A minibinder against a Planctomycetia polyketide cyclase family protein

The starting design is a 73-residue minibinder that lays its second and third helices against the target, a Planctomycetia protein of the polyketide cyclase / dehydrase and lipid transport family.

The target sequence, which may be a single domain, is: MGHLAFNQQIAAPVDTVFAIATDLPRAAEHIAGIDRVELLTDGPVGLGTRWRETRTMFGRESTEELAITQFEPPRGYTVSSNSCGAQFDCRFDFSPTDGGTLMSLELDWRAVSVFAKLMSPLSGMMVGSIEKAMRQDLLDLKHAAETKAD

The starting binder is: MPKIFTEKELIERLNSLSKKIEEADGGDFDDDLKIEIMFLIMDASDYYERNGSFSDEQLEAYLDFVKKYRKKQ

Predicted starting complex, target first:
Amino acid sequence: MGHLAFNQQIAAPVDTVFAIATDLPRAAEHIAGIDRVELLTDGPVGLGTRWRETRTMFGRESTEELAITQFEPPRGYTVSSNSCGAQFDCRFDFSPTDGGTLMSLELDWRAVSVFAKLMSPLSGMMVGSIEKAMRQDLLDLKHAAETKAD
Amino acid sequence: MPKIFTEKELIERLNSLSKKIEEADGGDFDDDLKIEIMFLIMDASDYYERNGSFSDEQLEAYLDFVKKYRKKQ
Repeated sequence: MGHLAFNQQIAAPVDTVFAIATDLPRAAEHIAGIDRVELLTDGPVGLGTRWRETRTMFGRESTEELAITQFEPPRGYTVSSNSCGAQFDCRFDFSPTDGGTLMSLELDWRAVSVFAKLMSPLSGMMVGSIEKAMRQDLLDLKHAAETKAD
Repeated sequence: MPKIFTEKELIERLNSLSKKIEEADGGDFDDDLKIEIMFLIMDASDYYERNGSFSDEQLEAYLDFVKKYRKKQ
């Protein structure tokens, strides 16, 4: 069982930040860590949207399947996945502030397979890499949203 | 193409990593070693998914690795 939480102040209106955060087809244009996104569902992004997201980590490609499991525009949404037998749930919340938007991210995960439970003593190595990647993604999103607001 | 990963190859990687973490001074691992451990986890996940289990020899190598890893934490 694990948890990470971040906040990022973004100098852009909530609707702008939410729209960029949920613009999955263009995510690779804003987020340097994302190589490509392949939508697996039709229609506008919302509850039940699923996609494959490919990243390169130290010269090696890795693809994860992700889904939106809660969707409450423009206030927030949840992205969920299963990776290496662990269930990940990432909640994004968007709150208006005097300077724009406070974007909050909460990531929770739990081992759900025998493999993931066996590997749990090594999970600390994974946490550092996950934290670094998520912090960079938030900074890229901040930059994209603030550029669009100008 | 998926990387082909035999029972012996997992054991060899675990043993190699065990030596590297015993040789690491100062407690914390360098970035290259951390990357190798992450790739081991990913490759072992793929192996487990394909085969449904680990052999007794693989589990022994893994538990030895974890014991050495924990000593450095």

In binder helix 2, Ile35 and Met38 touch target Phe58, Asp43 forms a salt bridge with target Arg60, and Tyr48 rests on target Phe115. Helix 3 covers a hydrophobic stretch from target Leu118 to Met125. All structures and binding outcomes here are predicted, and none is measured. Each trial mutates the parent sequence, meaning the best binder so far.

Trial 1 makes Y69W in helix 3, where the tyrosine lies against target Leu122 and Met125. The mutation is computed to be neutral and is not kept. Tryptophan touches the same two residues, so its larger ring seems to add little.

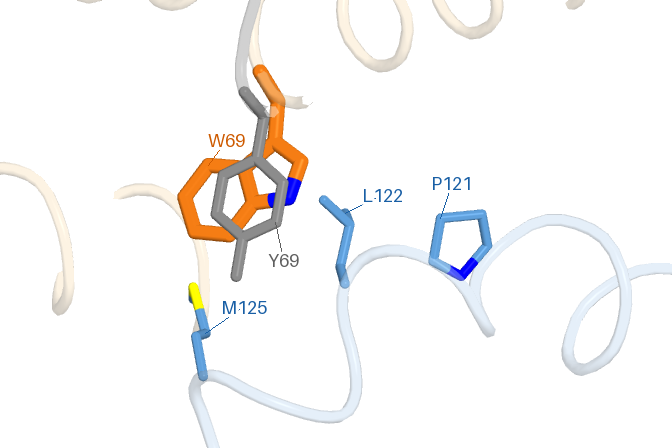
Y69W beside target Pro121, Leu122 and Met125, with the old side chain gray, the new one orange and target residues blue. Here and below, any dashes link polar atoms that lie close in one sampled model; the text counts only contacts that most of the models share.

Trial 2 makes M1S and P2G at the N-terminus, which has no steady target contact. The pair is computed to be favorable and enters the parent sequence. Neither new residue engages the target. Binder Leu63 gains contact with target Leu118, while binder Tyr62 loses its hydrogen bond to that residue's backbone. These shifts do not clearly explain the gain.

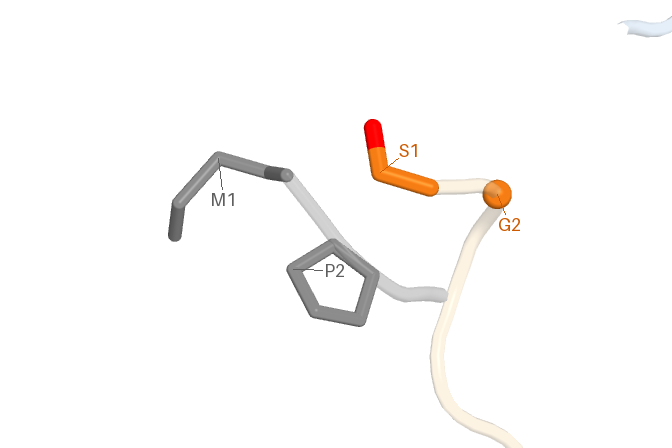
M1S and P2G, with the old binder laid onto the new pose and no target residue close enough to draw.

Trial 3 combines L14M, off the interface in helix 1, with R70L, whose arginine touches target Pro121. The computed effect is neutral, so the parent sequence stays. Leu70 also touches the proline, suggesting that this contact needs no charge.

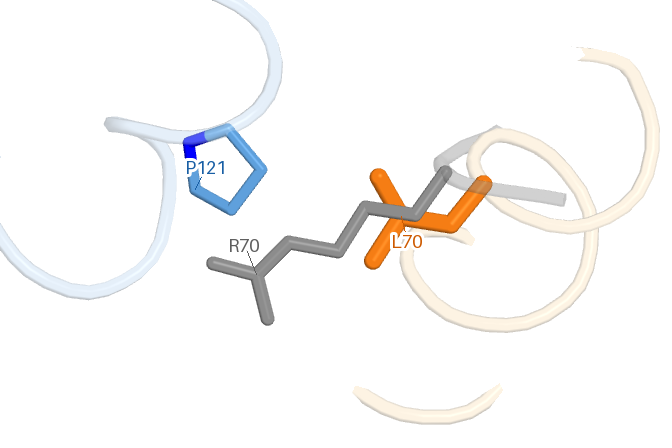
R70L beside target Pro121.

Trial 4 makes F39N, Y48M and R70L, replacing residues that touch target Arg60, Phe115 and Pro121, respectively. The set is computed to be unfavorable, and the binder can no longer be placed reliably. Since R70L is tolerated in trial 3, losing one or both aromatic rings is the likelier cause.

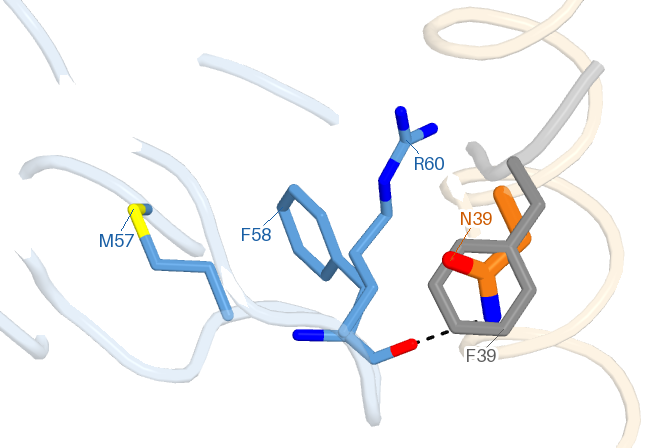
F39N with target Met57, Phe58 and Arg60.

Trial 5 makes S16R in helix 1, where the serine has no lasting target contact. This mutation is computed to be favorable and is carried forward. Arg16 also stays off the target. Binder Met42 gains contact with target Met57, but binder Arg13 approaches the like-charged target Arg60. Any benefit appears indirect.

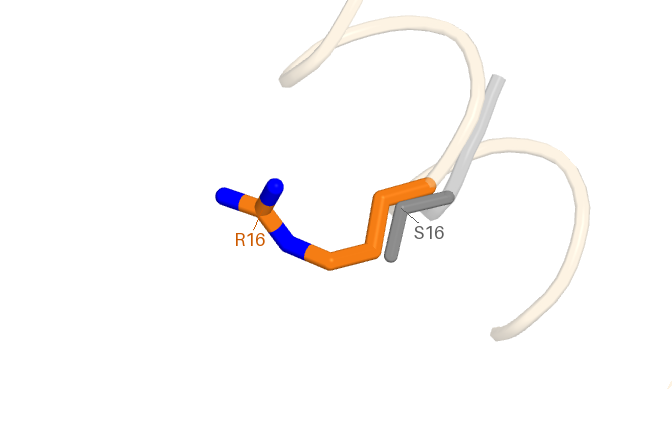
S16R, with no target residue close enough to draw.

Trial 6 brings together K3I, K34Q and I37V. Binder Lys3 is off the interface, while Lys34 and Ile37 both lean on target Met125. Computed to be favorable, all three join the parent sequence. Val37 keeps the methionine contact, and Gln34 hydrogen-bonds to the side chain and backbone of target Ser129. Binder Asp31 gains a salt bridge with target Lys132, and binder Asp32 meets target Phe58. An amide can both donate and accept hydrogen bonds, which may suit this polar patch, though no mutation is isolated here.

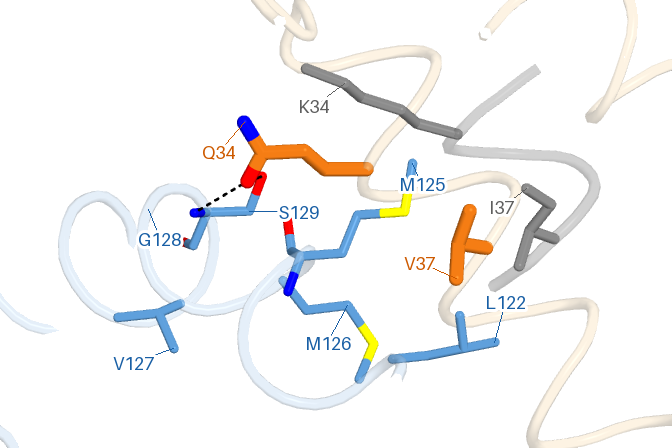
K34Q and I37V with target Leu122, Met125, Met126 and Ser129.

Trial 7 makes L33Q and Y48K, at residues touching target Met125 and Phe115, respectively. The pair is computed to be strongly unfavorable. Gln33 loses the contact, and Lys48 only grazes the phenylalanine. Polar, flexible side chains probably cover these hydrophobic surfaces poorly.

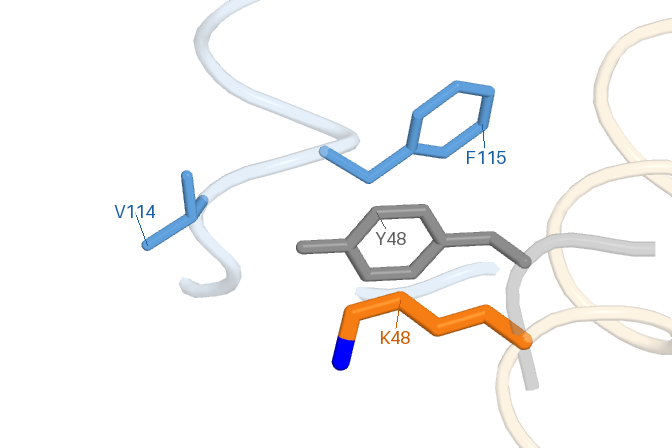
Y48K beside target Val114 and Phe115.

Trial 8 pairs Y48H, at the contact with target Phe115, with Q73M at the unengaged C-terminus. Together they are computed to be strongly unfavorable. His48 still meets the phenylalanine, and Met73 finds no steady partner. The salt bridge to target Lys132 and the hydrogen bond to the backbone of target Ser129 disappear, perhaps because the binder sits differently.

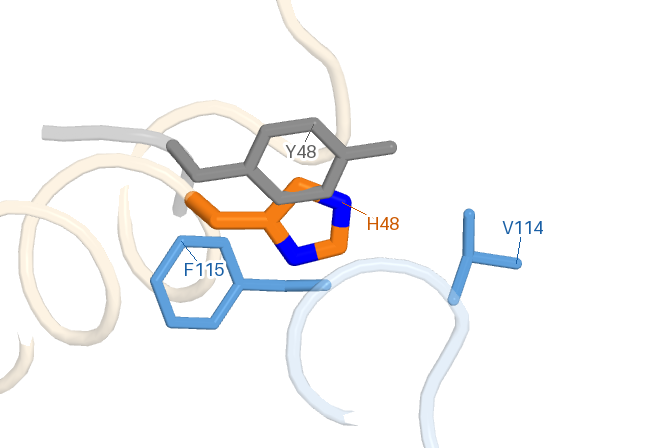
Y48H beside target Val114 and Phe115.

Trial 9 makes F29L, F65H and V66Y. Both phenylalanines touch target Met125, binder Phe65 also touches target Leu122, and the valine sits on target Pro121. The result is computed to be highly unfavorable, with no dependable binding pose. A polar histidine in a hydrophobic patch, crowding by tyrosine or loss of the loop's aromatic ring could each contribute.

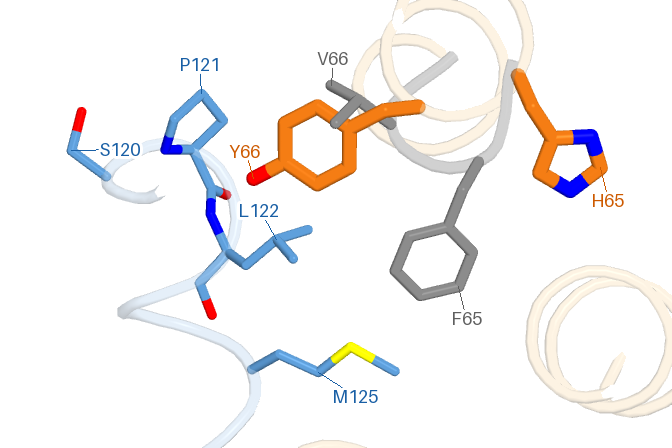
V66Y and F65H, laid onto the earlier pose, with target Ser120, Pro121, Leu122 and Met125.

Trial 10 changes helix 2 with L33V, F39Q and M42N. The leucine touches target Met125, the phenylalanine target Met57 and Arg60, and the methionine target Cys84. This combination is computed to be strongly unfavorable. Gln39 hydrogen-bonds to the backbone of target Phe58, but Val33 loses contact, Asn42 scarcely reaches the cysteine, and the salt bridge to target Lys132 breaks. One new hydrogen bond apparently cannot repay those losses.

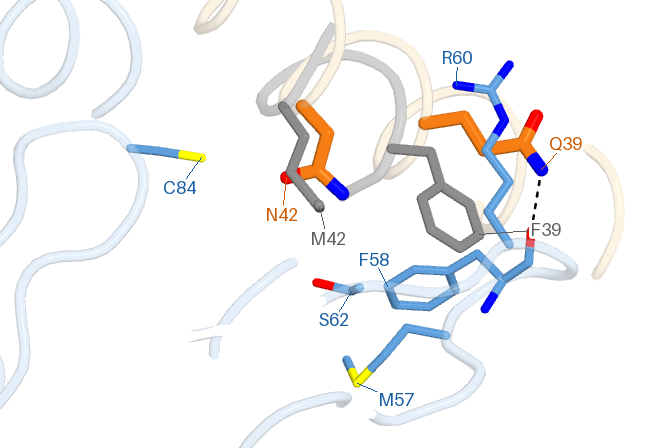
F39Q and M42N with target Met57, Phe58, Arg60 and Cys84.

Trial 11 makes M38Q, M42L and Y48W. Binder Met38 lies on target Met57 and Met126, Met42 on target Cys84, and Tyr48 on target Phe115. The three are computed to be unfavorable. Trp48 spans target Val114 and Phe115, but Gln38 and Leu42 make only glancing contacts. The flexible, nonpolar methionines may fit this surface better.

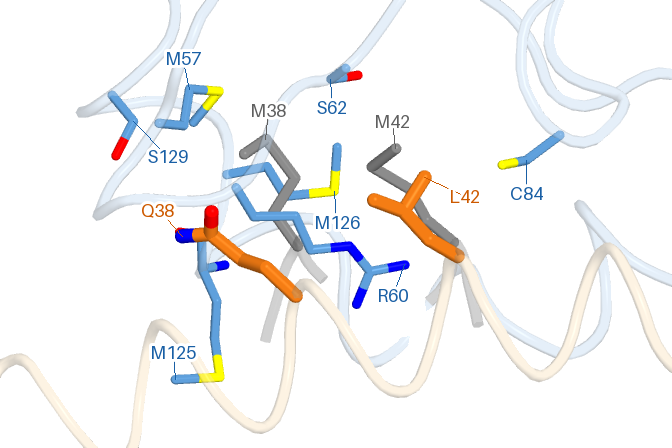
M38Q and M42L with target Met57, Arg60, Cys84 and Met126.

Trial 12 makes F29P and Y62F. The phenylalanine touches target Met125. The tyrosine touches target Leu118, Met119 and Leu122, and in this parent sequence again hydrogen-bonds to the Leu118 backbone. The pair is computed to be markedly unfavorable. Both new residues keep their packing partners, but Phe62 has no hydroxyl for the hydrogen bond. That loss, or proline's constraint on the loop, may be responsible.

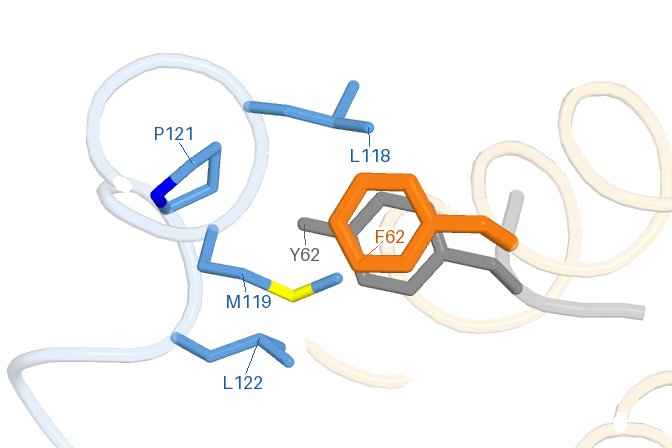
Y62F with target Leu118, Met119, Pro121 and Leu122.

Trial 13 makes Y48L and F54L. Both original rings touch target Phe115, and binder Phe54 also reaches target Leu118. Computed to be strongly unfavorable, the variant has no reliable placement. Leucine is hydrophobic too, so side-chain size or shape probably matters here.

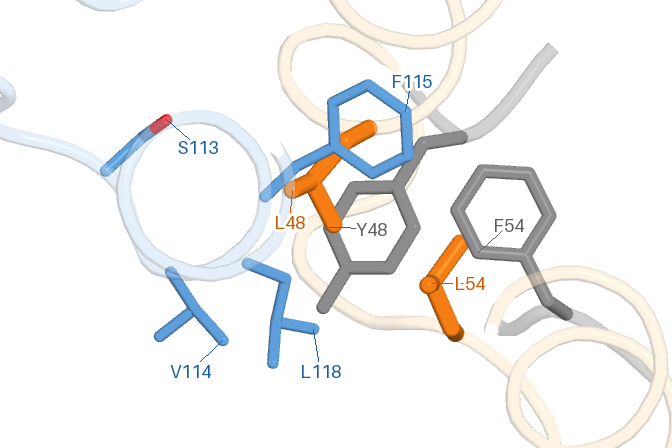
Y48L and F54L with target Val114, Phe115 and Leu118.

Trial 14 makes Y48H alone, replacing the tyrosine on target Phe115. By itself the mutation is computed to be strongly unfavorable, enough to account for trial 8. His48 keeps the local contact, yet binder Asp31 again loses target Lys132 and binder Asp32 loses target Phe58. The smaller, more polar ring may change how the whole helix is seated.

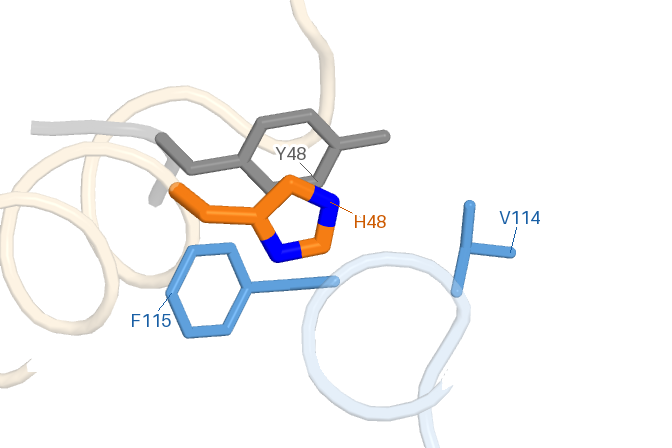
Y48H as a single mutation, with target Val114 and Phe115.

Trial 15 makes K72Y and Q73M at the C-terminus, where neither old residue has a steady target contact. The pair is computed to be favorable and enters the parent sequence. Met73 now rests on target Pro121 and Met125, while Tyr72 brushes target Gly124 and Met125. Binder Gln34 adds a hydrogen bond to the backbone of target Gly128. Wider hydrophobic coverage plausibly helps, though the two mutations cannot be credited separately.

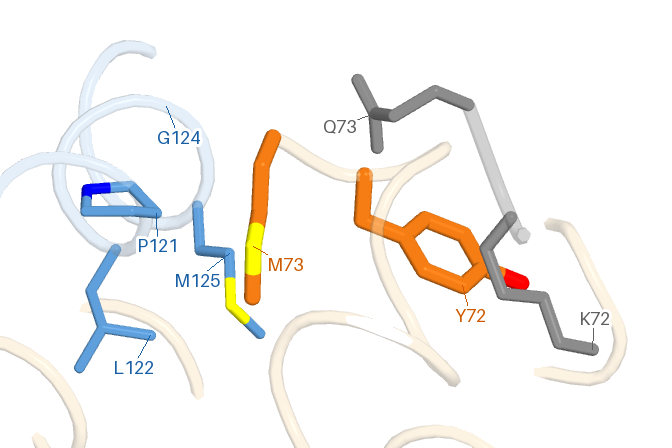
Q73M and K72Y, with the old binder laid onto the new pose, beside target Pro121, Gly124 and Met125.

Trial 16 makes R13I, L17T and N51H. Binder Arg13 lies near target Arg60, and the other two have no steady target contact. The set is computed to be strongly unfavorable, and no trustworthy pose emerges despite removal of the like charge. The contacts do not explain this, although two beta-branched residues might destabilize helix 1.

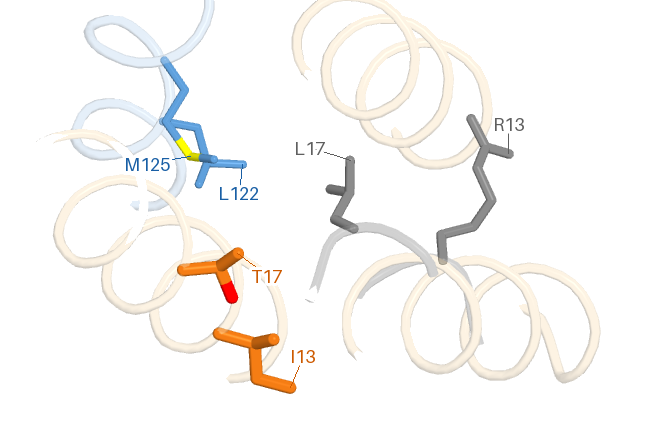
R13I and L17T, laid onto the earlier pose, with target Leu122 and Met125.

The best design comes from trial 15 and carries M1S, P2G, K3I, S16R, K34Q, I37V, K72Y and Q73M. It is computed to be far more favorable than the start, with a confidently predicted interface.

Its sequence is: SGIIFTEKELIERLNRLSKKIEEADGGDFDDDLQIEVMFLIMDASDYYERNGSFSDEQLEAYLDFVKKYRKYM

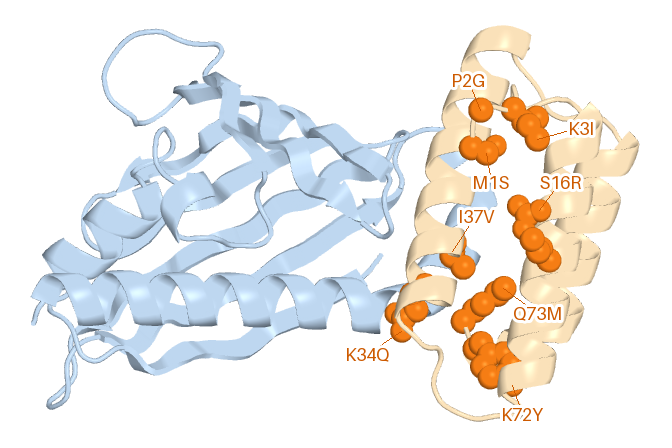
The final complex, with the target pale blue, the binder pale orange and side chains that differ from the start as orange spheres.

The predictions favor a binder that covers the target's hydrophobic stretch from Phe115 to Met126. At one end they favor aromatic binder residues, Tyr48 and Phe54, against target Phe115, with the clearest evidence for Tyr48. Binder Phe29, Val37, Ile41, Tyr62, Phe65, Val66 and Met73 continue the nonpolar cover, while Met38, Phe39 and Met42 meet the target's Met57, Arg60 and Cys84 patch. The favored polar contacts are specific: binder Gln34 with the backbone of target Gly128 and Ser129, binder Tyr62 with the backbone of target Leu118, and binder Asp31 and Asp43 with target Lys132 and Arg60, respectively.

The predictions disfavor histidine at binder position 48. With less certainty, because the mutations come in groups, they also argue against stripping aromatic rings from the interface, making its hydrophobic positions polar, removing the Tyr62 hydroxyl or putting proline at position 29.